Interviewer: The target is a putative restriction endonuclease domain-containing protein from Stratiformator vulcanicus.

Target sequence: MVHERESVSFRRNRSQNVSSVEAGTHLITMAEFERMPFERRAELIRGEIVECDVPGTIHGIVCVNIAFLLKSWTQRSGQPYVIGSNDSYILISRDPDTVRGPDLFVIEKSKLGKSGPTSGTLTATPDLVVEVVSPSNSWKQIETKVDEYLCIGVKAVWVIVPNKRCVHVFRPDVSAAIVSESEMLDGQDVLPEFRCSVEDLFDNTTF

Starting nanobody, numbered sequentially: QVQLVESGGGLVQPGRSLRLSCAASGYSLSLPPVAWYRQAPGKQRELVASINMFDDTNYADSVKGRFTISRDNGKNTVYLQMNSLKPEDTAVYYCNVPDKDYWGQGTQVTVSS

Designer: Every structure and binding effect here is a computer prediction, not a measurement.

Interviewer: The first trial is P32A. The binder's Pro32, in CDR1, rests against the target's Trp139. What happens?

Designer: The calculation has no real preference, so we keep the starting design. Alanine only grazes Trp139, and the binder's Met53 loses contact with the target's Val133. The proline's packing seems dispensable.

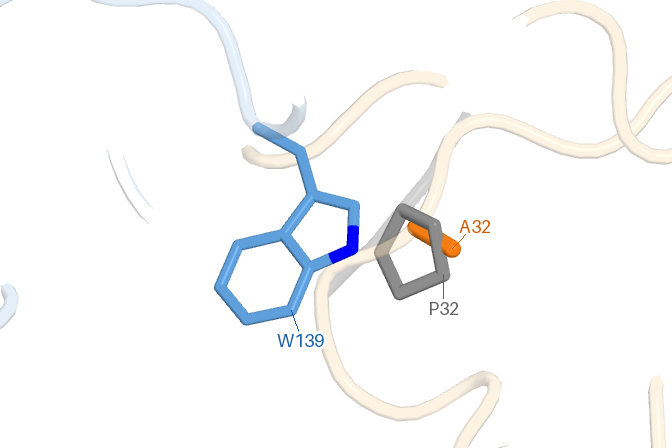
P32A beside the target's Trp139, with the old side chain gray, the new one orange and target residues blue. Here and below, any dashes link polar atoms that lie close in one sampled model; only those that persist from model to model count as bonds in the text.

Interviewer: What about L29Y? Leu29, also in CDR1, has no consistent contact with the target.

Designer: It is predicted to impair binding severely, and no reliable pose emerges. Leu29 may support the loop's shape in a way tyrosine cannot, but the contacts don't tell us.

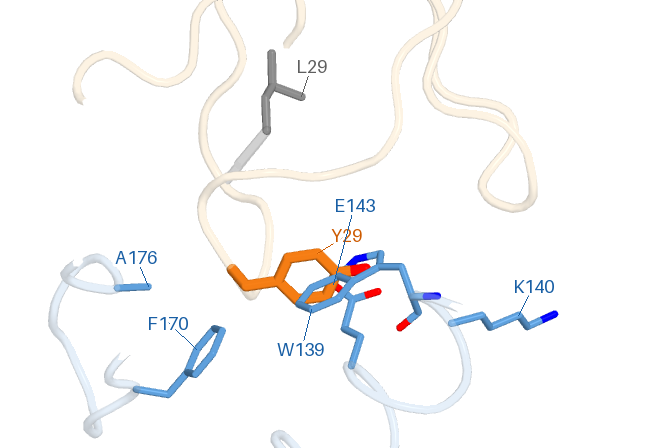
L29Y laid onto the earlier design's pose, with the target's Trp139, Lys140, Glu143, Phe170 and Ala176.

Interviewer: And P32R, putting arginine where the proline meets the target's Trp139?

Designer: That is strongly disfavored by the calculation, which cannot place the binder with confidence. Arginine can stack on tryptophan, but here it may be too long to fit.

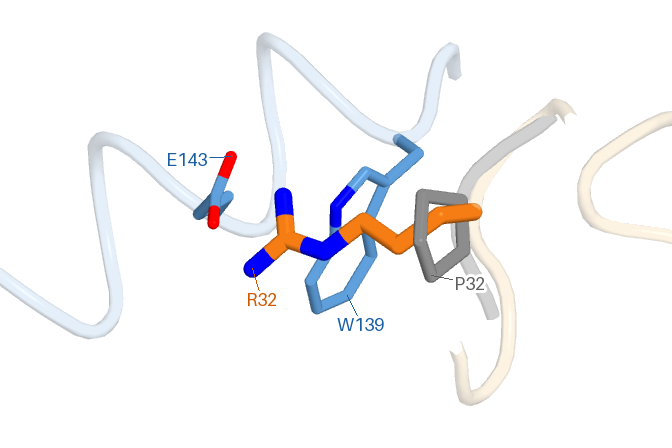
P32R laid onto the earlier design's pose, near the target's Trp139 and Glu143.

Interviewer: In CDR2, Phe54 lies against the target's Val133, Ser134, Pro135 and Asn163, and has a backbone hydrogen bond with Asn163. How does F54N fare?

Designer: It is expected to be a weaker binder. Asparagine just brushes Pro135 and Asn163, though the binder's Met53 picks up the target's Ile142. A small polar group probably cannot cover this patch as the phenyl ring does.

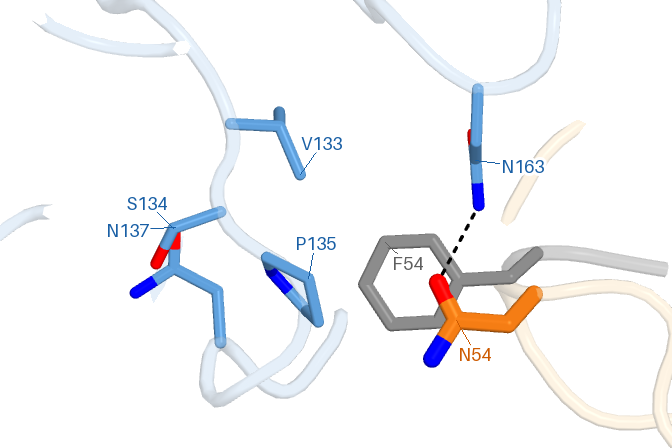
F54N with the target's Val133, Ser134, Pro135, Asn137 and Asn163.

Interviewer: P32M offers the target's Trp139 a methionine in place of the proline. What is the result?

Designer: A large predicted loss of binding, with no trustworthy pose. Methionine is uncharged, so arginine's charge is unlikely to be the whole problem at this position. Size could explain both.

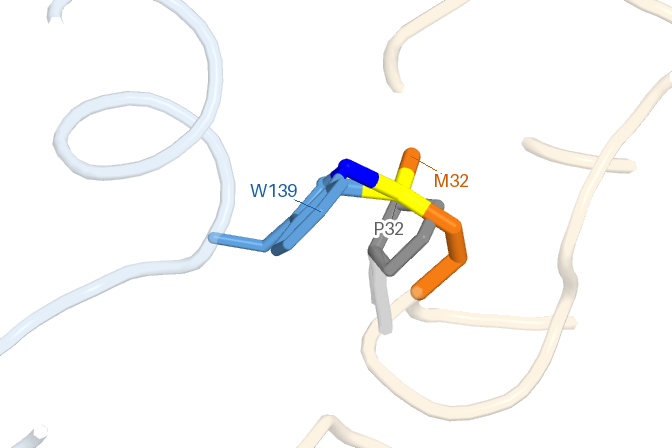
P32M next to the target's Trp139.

Interviewer: In CDR3, Asp99 makes only glancing contact with the target's Trp139 and Lys140. What does D99F do?

Designer: The calculation heavily disfavors it and finds no dependable pose. The mutation removes a negative charge near a lysine and adds a bulky ring. Either could be responsible.

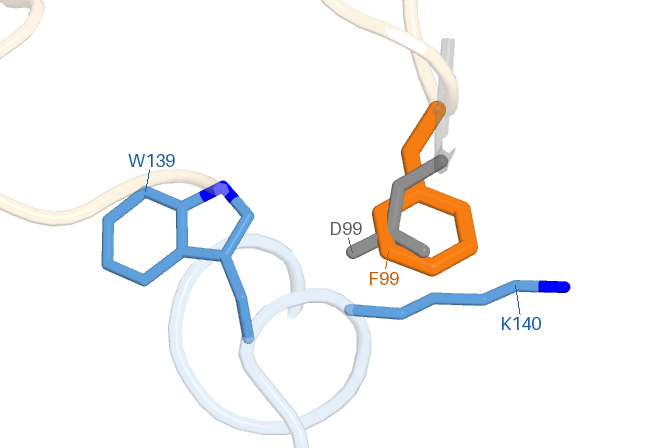
D99F with the target's Trp139 and Lys140.

Interviewer: What about P32V, with valine replacing the proline against the target's Trp139?

Designer: It is expected to be a much weaker binder, again without a convincing pose. Valine is close to proline in size, so shape probably matters too. It branches right beside the backbone, which alanine does not.

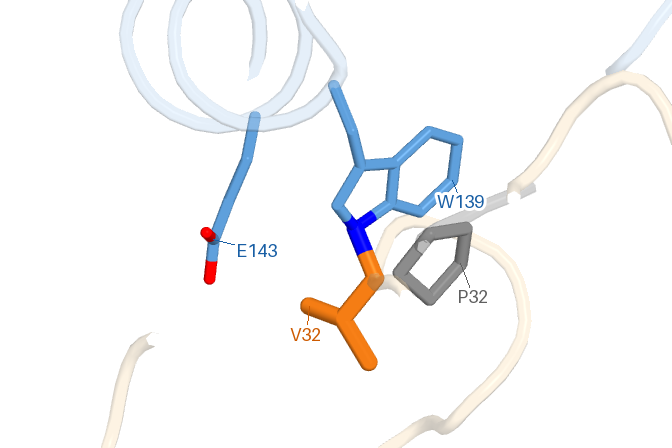
P32V with the target's Trp139 and Glu143.

Interviewer: Ser30 in CDR1 hydrogen-bonds through its backbone to the target's Lys164. How does S30G compare?

Designer: It is predicted to improve binding and becomes the best design so far. Gly30 keeps that bond, which needs no side chain, while the binder's Met53 loses the target's Val133. The contacts don't explain the gain. Glycine may let the loop adopt a more comfortable conformation.

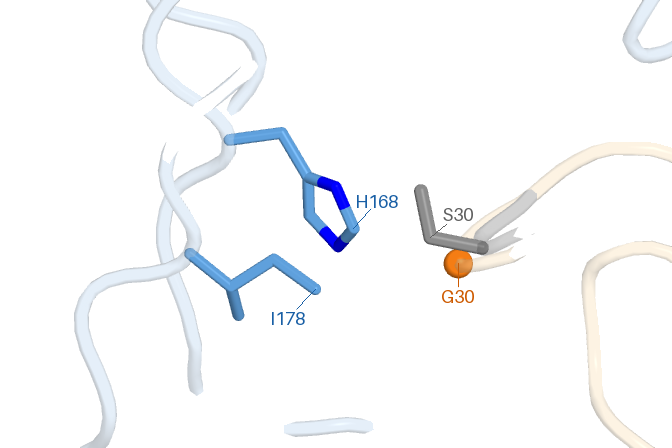
S30G with the target's His168 and Ile178.

Interviewer: With Gly30 carried forward, we come to Y27W. Tyr27 in CDR1 hydrogen-bonds to the target's Trp139 and Glu143, and also leans on Glu143.

Designer: Tryptophan is predicted to impair binding badly, leaving the pose uncertain. It is aromatic, but it is larger and lacks the hydroxyl, so it probably cannot reproduce tyrosine's hydrogen bonds.

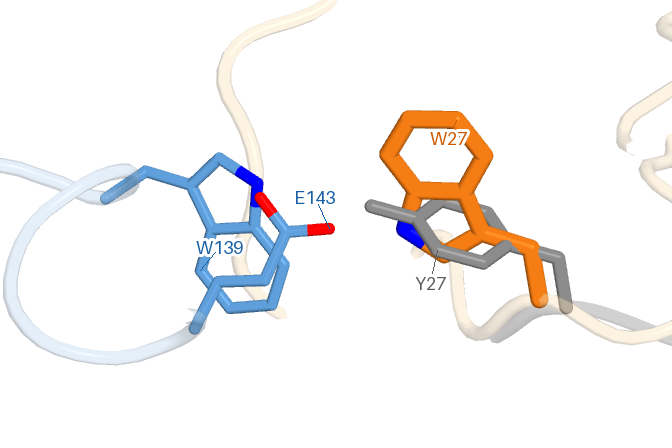
Y27W with the target's Trp139 and Glu143.

Interviewer: And Y27L, replacing that same partner of the target's Trp139 and Glu143 with leucine?

Designer: It is disfavored by the calculation, though less than tryptophan. Leu27 loses both partners and only skims the target's Ser175. The binder's Lys100 forms a salt bridge with Glu143, but that does not make up the difference. Both variants suggest that the hydroxyl and its reach matter.

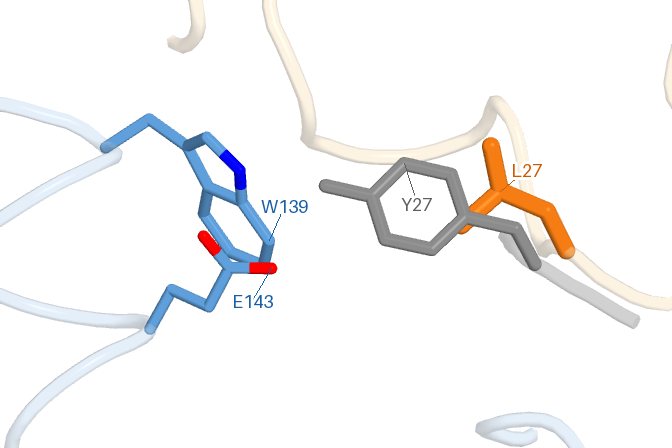
Y27L with the target's Trp139 and Glu143.

Interviewer: P32L sets leucine where the proline contacts the target's Trp139. What is predicted?

Designer: A far weaker binder than the best design so far, with no settled pose. Of the replacements here, only alanine is tolerated, which suggests a tight spot with little room for long or branched side chains.

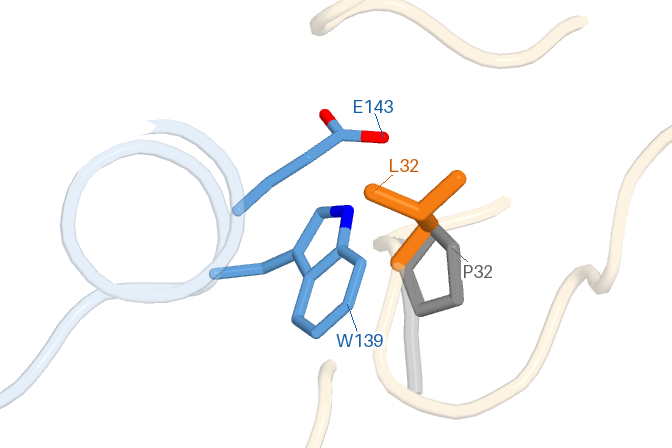
P32L laid onto the earlier design's pose, beside the target's Trp139 and Glu143.

Interviewer: Ser28 in CDR1 is just within reach of the target's Ala176. What comes of S28T?

Designer: The calculation favors it, so Thr28 joins Gly30 in the best design so far. Threonine hydrogen-bonds to the backbone of Ala176 and nestles against Ala176 and Ile178. The binder's Leu31 also gains contact with the target's Lys164. The added methyl group probably supplies packing while steadying the hydroxyl.

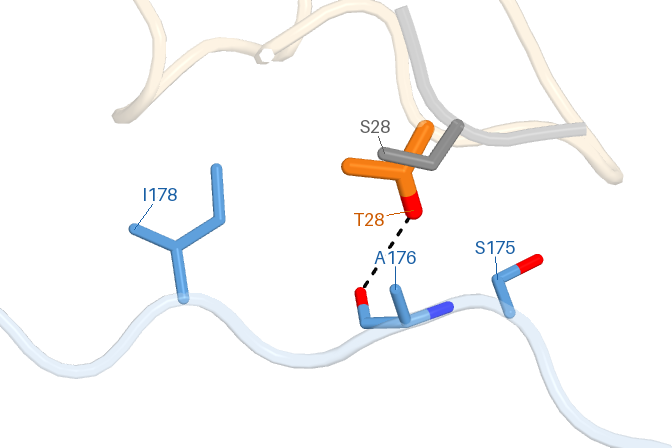
S28T with the target's Ser175, Ala176 and Ile178.

Interviewer: Then T28H replaces that threonine, with its hold on the target's Ala176 and Ile178.

Designer: Predicted binding is essentially unchanged, so Thr28 stays. Histidine hydrogen-bonds to the target's His168 instead, and lies against Phe170, Ala176 and Ile178. The binder's Tyr27 gains packing on the target's Glu143, and its Asp55 on Lys164, but Leu31 loses its contact with Lys164 and Met53 its backbone hydrogen bond there. The gains and losses appear to cancel.

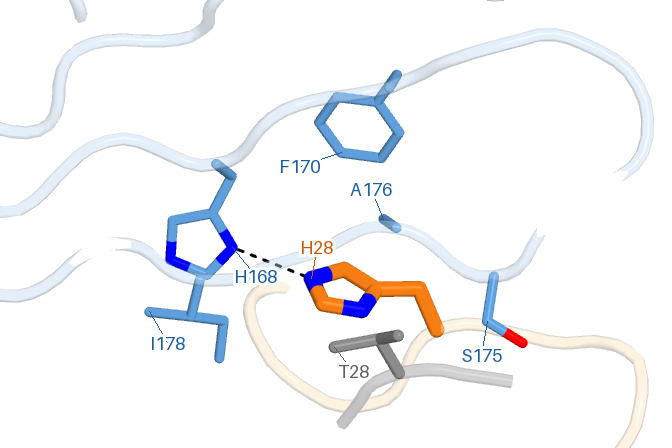
T28H with the target's His168, Phe170, Ser175, Ala176 and Ile178.

Interviewer: Lys100 in CDR3 lies along the target's Glu143 and forms a salt bridge with it. What about K100R?

Designer: It is expected to be a stronger binder, and Arg100 is added to the best design so far. Arginine keeps both interactions and also forms a salt bridge with the target's Asp147. Its broad guanidinium group probably helps it span these acids, a helical turn apart. The binder's Tyr27 and Asp99 gain packing on the target's Glu143 and Lys140 respectively, while Met53 loses its backbone bond to Lys164.

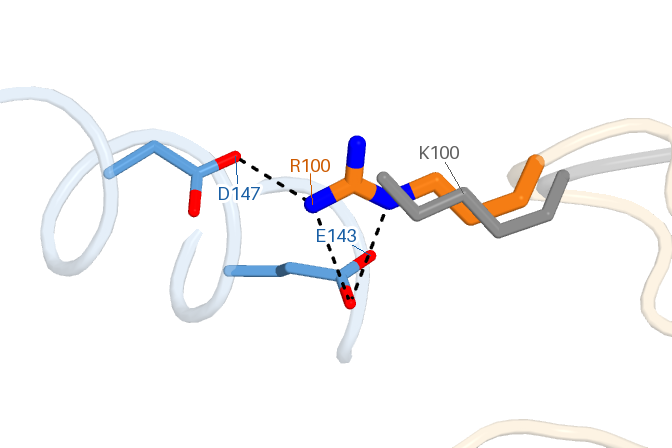
K100R with the target's Glu143 and Asp147.

Interviewer: Met53 in CDR2 now sits among the target's Val133, Asn137, Ser138, Trp139 and Ile142. How does M53T do?

Designer: It is predicted to impair binding greatly. Threonine hardly reaches the target's Trp139 and Lys164. The binder's Phe54 gains contact with Asn163, but Arg100 no longer packs against Glu143. Threonine is probably too short and polar to fill the space that methionine's flexible chain occupies.

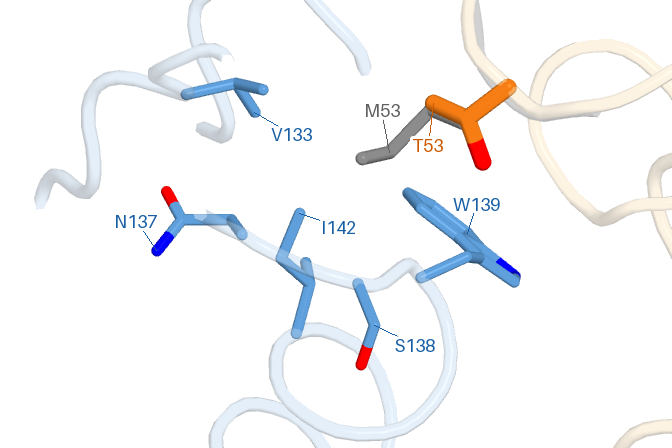
M53T with the target's Val133, Asn137, Ser138, Trp139 and Ile142.

Interviewer: F54Y adds a hydroxyl to the ring covering the target's Val133, Ser134 and Pro135. What follows?

Designer: It is strongly disfavored by the calculation. Yet tyrosine still meets Val133 and Pro135, and forms hydrogen bonds to the target's backbone at Ser134, Pro135 and Asn137, while the binder's Met53 loses Val133. These contacts don't readily explain so large a drop. Perhaps burying the hydroxyl costs more than its bonds return. Neither of the more polar replacements matches phenylalanine.

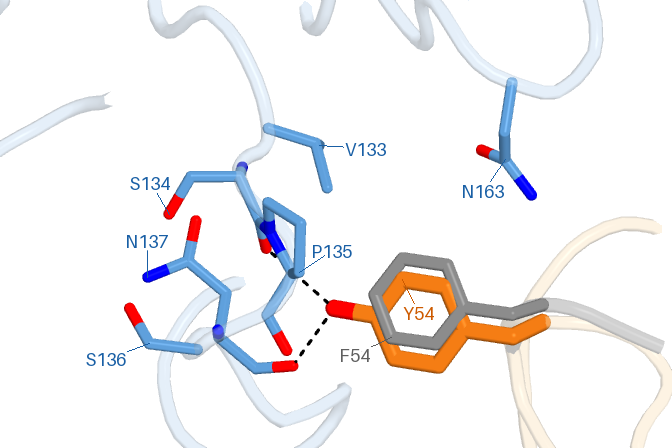
F54Y with the target's Val133, Ser134, Pro135, Ser136, Asn137 and Asn163.

Interviewer: Which design is best overall?

Designer: The one carrying S28T, S30G and K100R. It is expected to be a much stronger binder than the start, and its interface is modelled with confidence.

Final sequence: QVQLVESGGGLVQPGRSLRLSCAASGYTLGLPPVAWYRQAPGKQRELVASINMFDDTNYADSVKGRFTISRDNGKNTVYLQMNSLKPEDTAVYYCNVPDRDYWGQGTQVTVSS

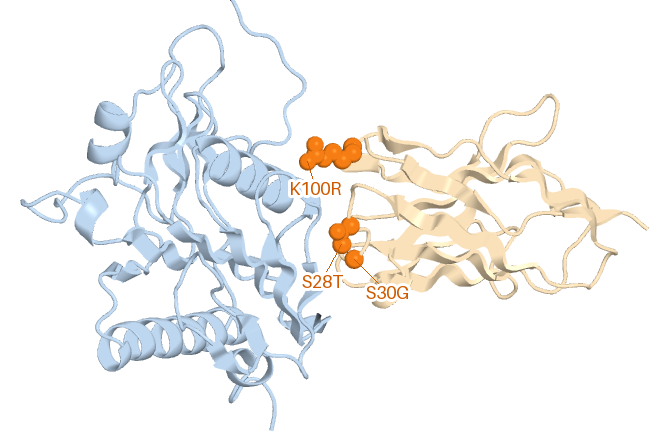
The whole final complex, with the target pale blue, the binder pale orange and the side chains that differ from the start as orange spheres.

Interviewer: What does this target want from a binder?

Designer: The predictions favor close nonpolar packing around the target's Trp139, which the binder's Leu31, Pro32, Pro33 and Met53 supply. Position 53 suits a long hydrophobic side chain, position 54 a plain phenyl ring over the target's Val133 to Pro135, and position 32 proline or alanine.

Around that core they favor well-placed polar groups on the binder: tyrosine at 27 for the target's Trp139 and Glu143, arginine at 100 for Glu143 and Asp147, and threonine or histidine at 28 near Ala176 and Ile178. Glycine is preferred to serine at 30, whose backbone meets the target's Lys164. The binder's Asp55 forms a salt bridge with that lysine, though no trial tests it.

They argue against long or branched side chains at 32, tyrosine at 29, phenylalanine at 99, shortening Met53, replacing Tyr27 or making Phe54 more polar, even when that adds hydrogen bonds.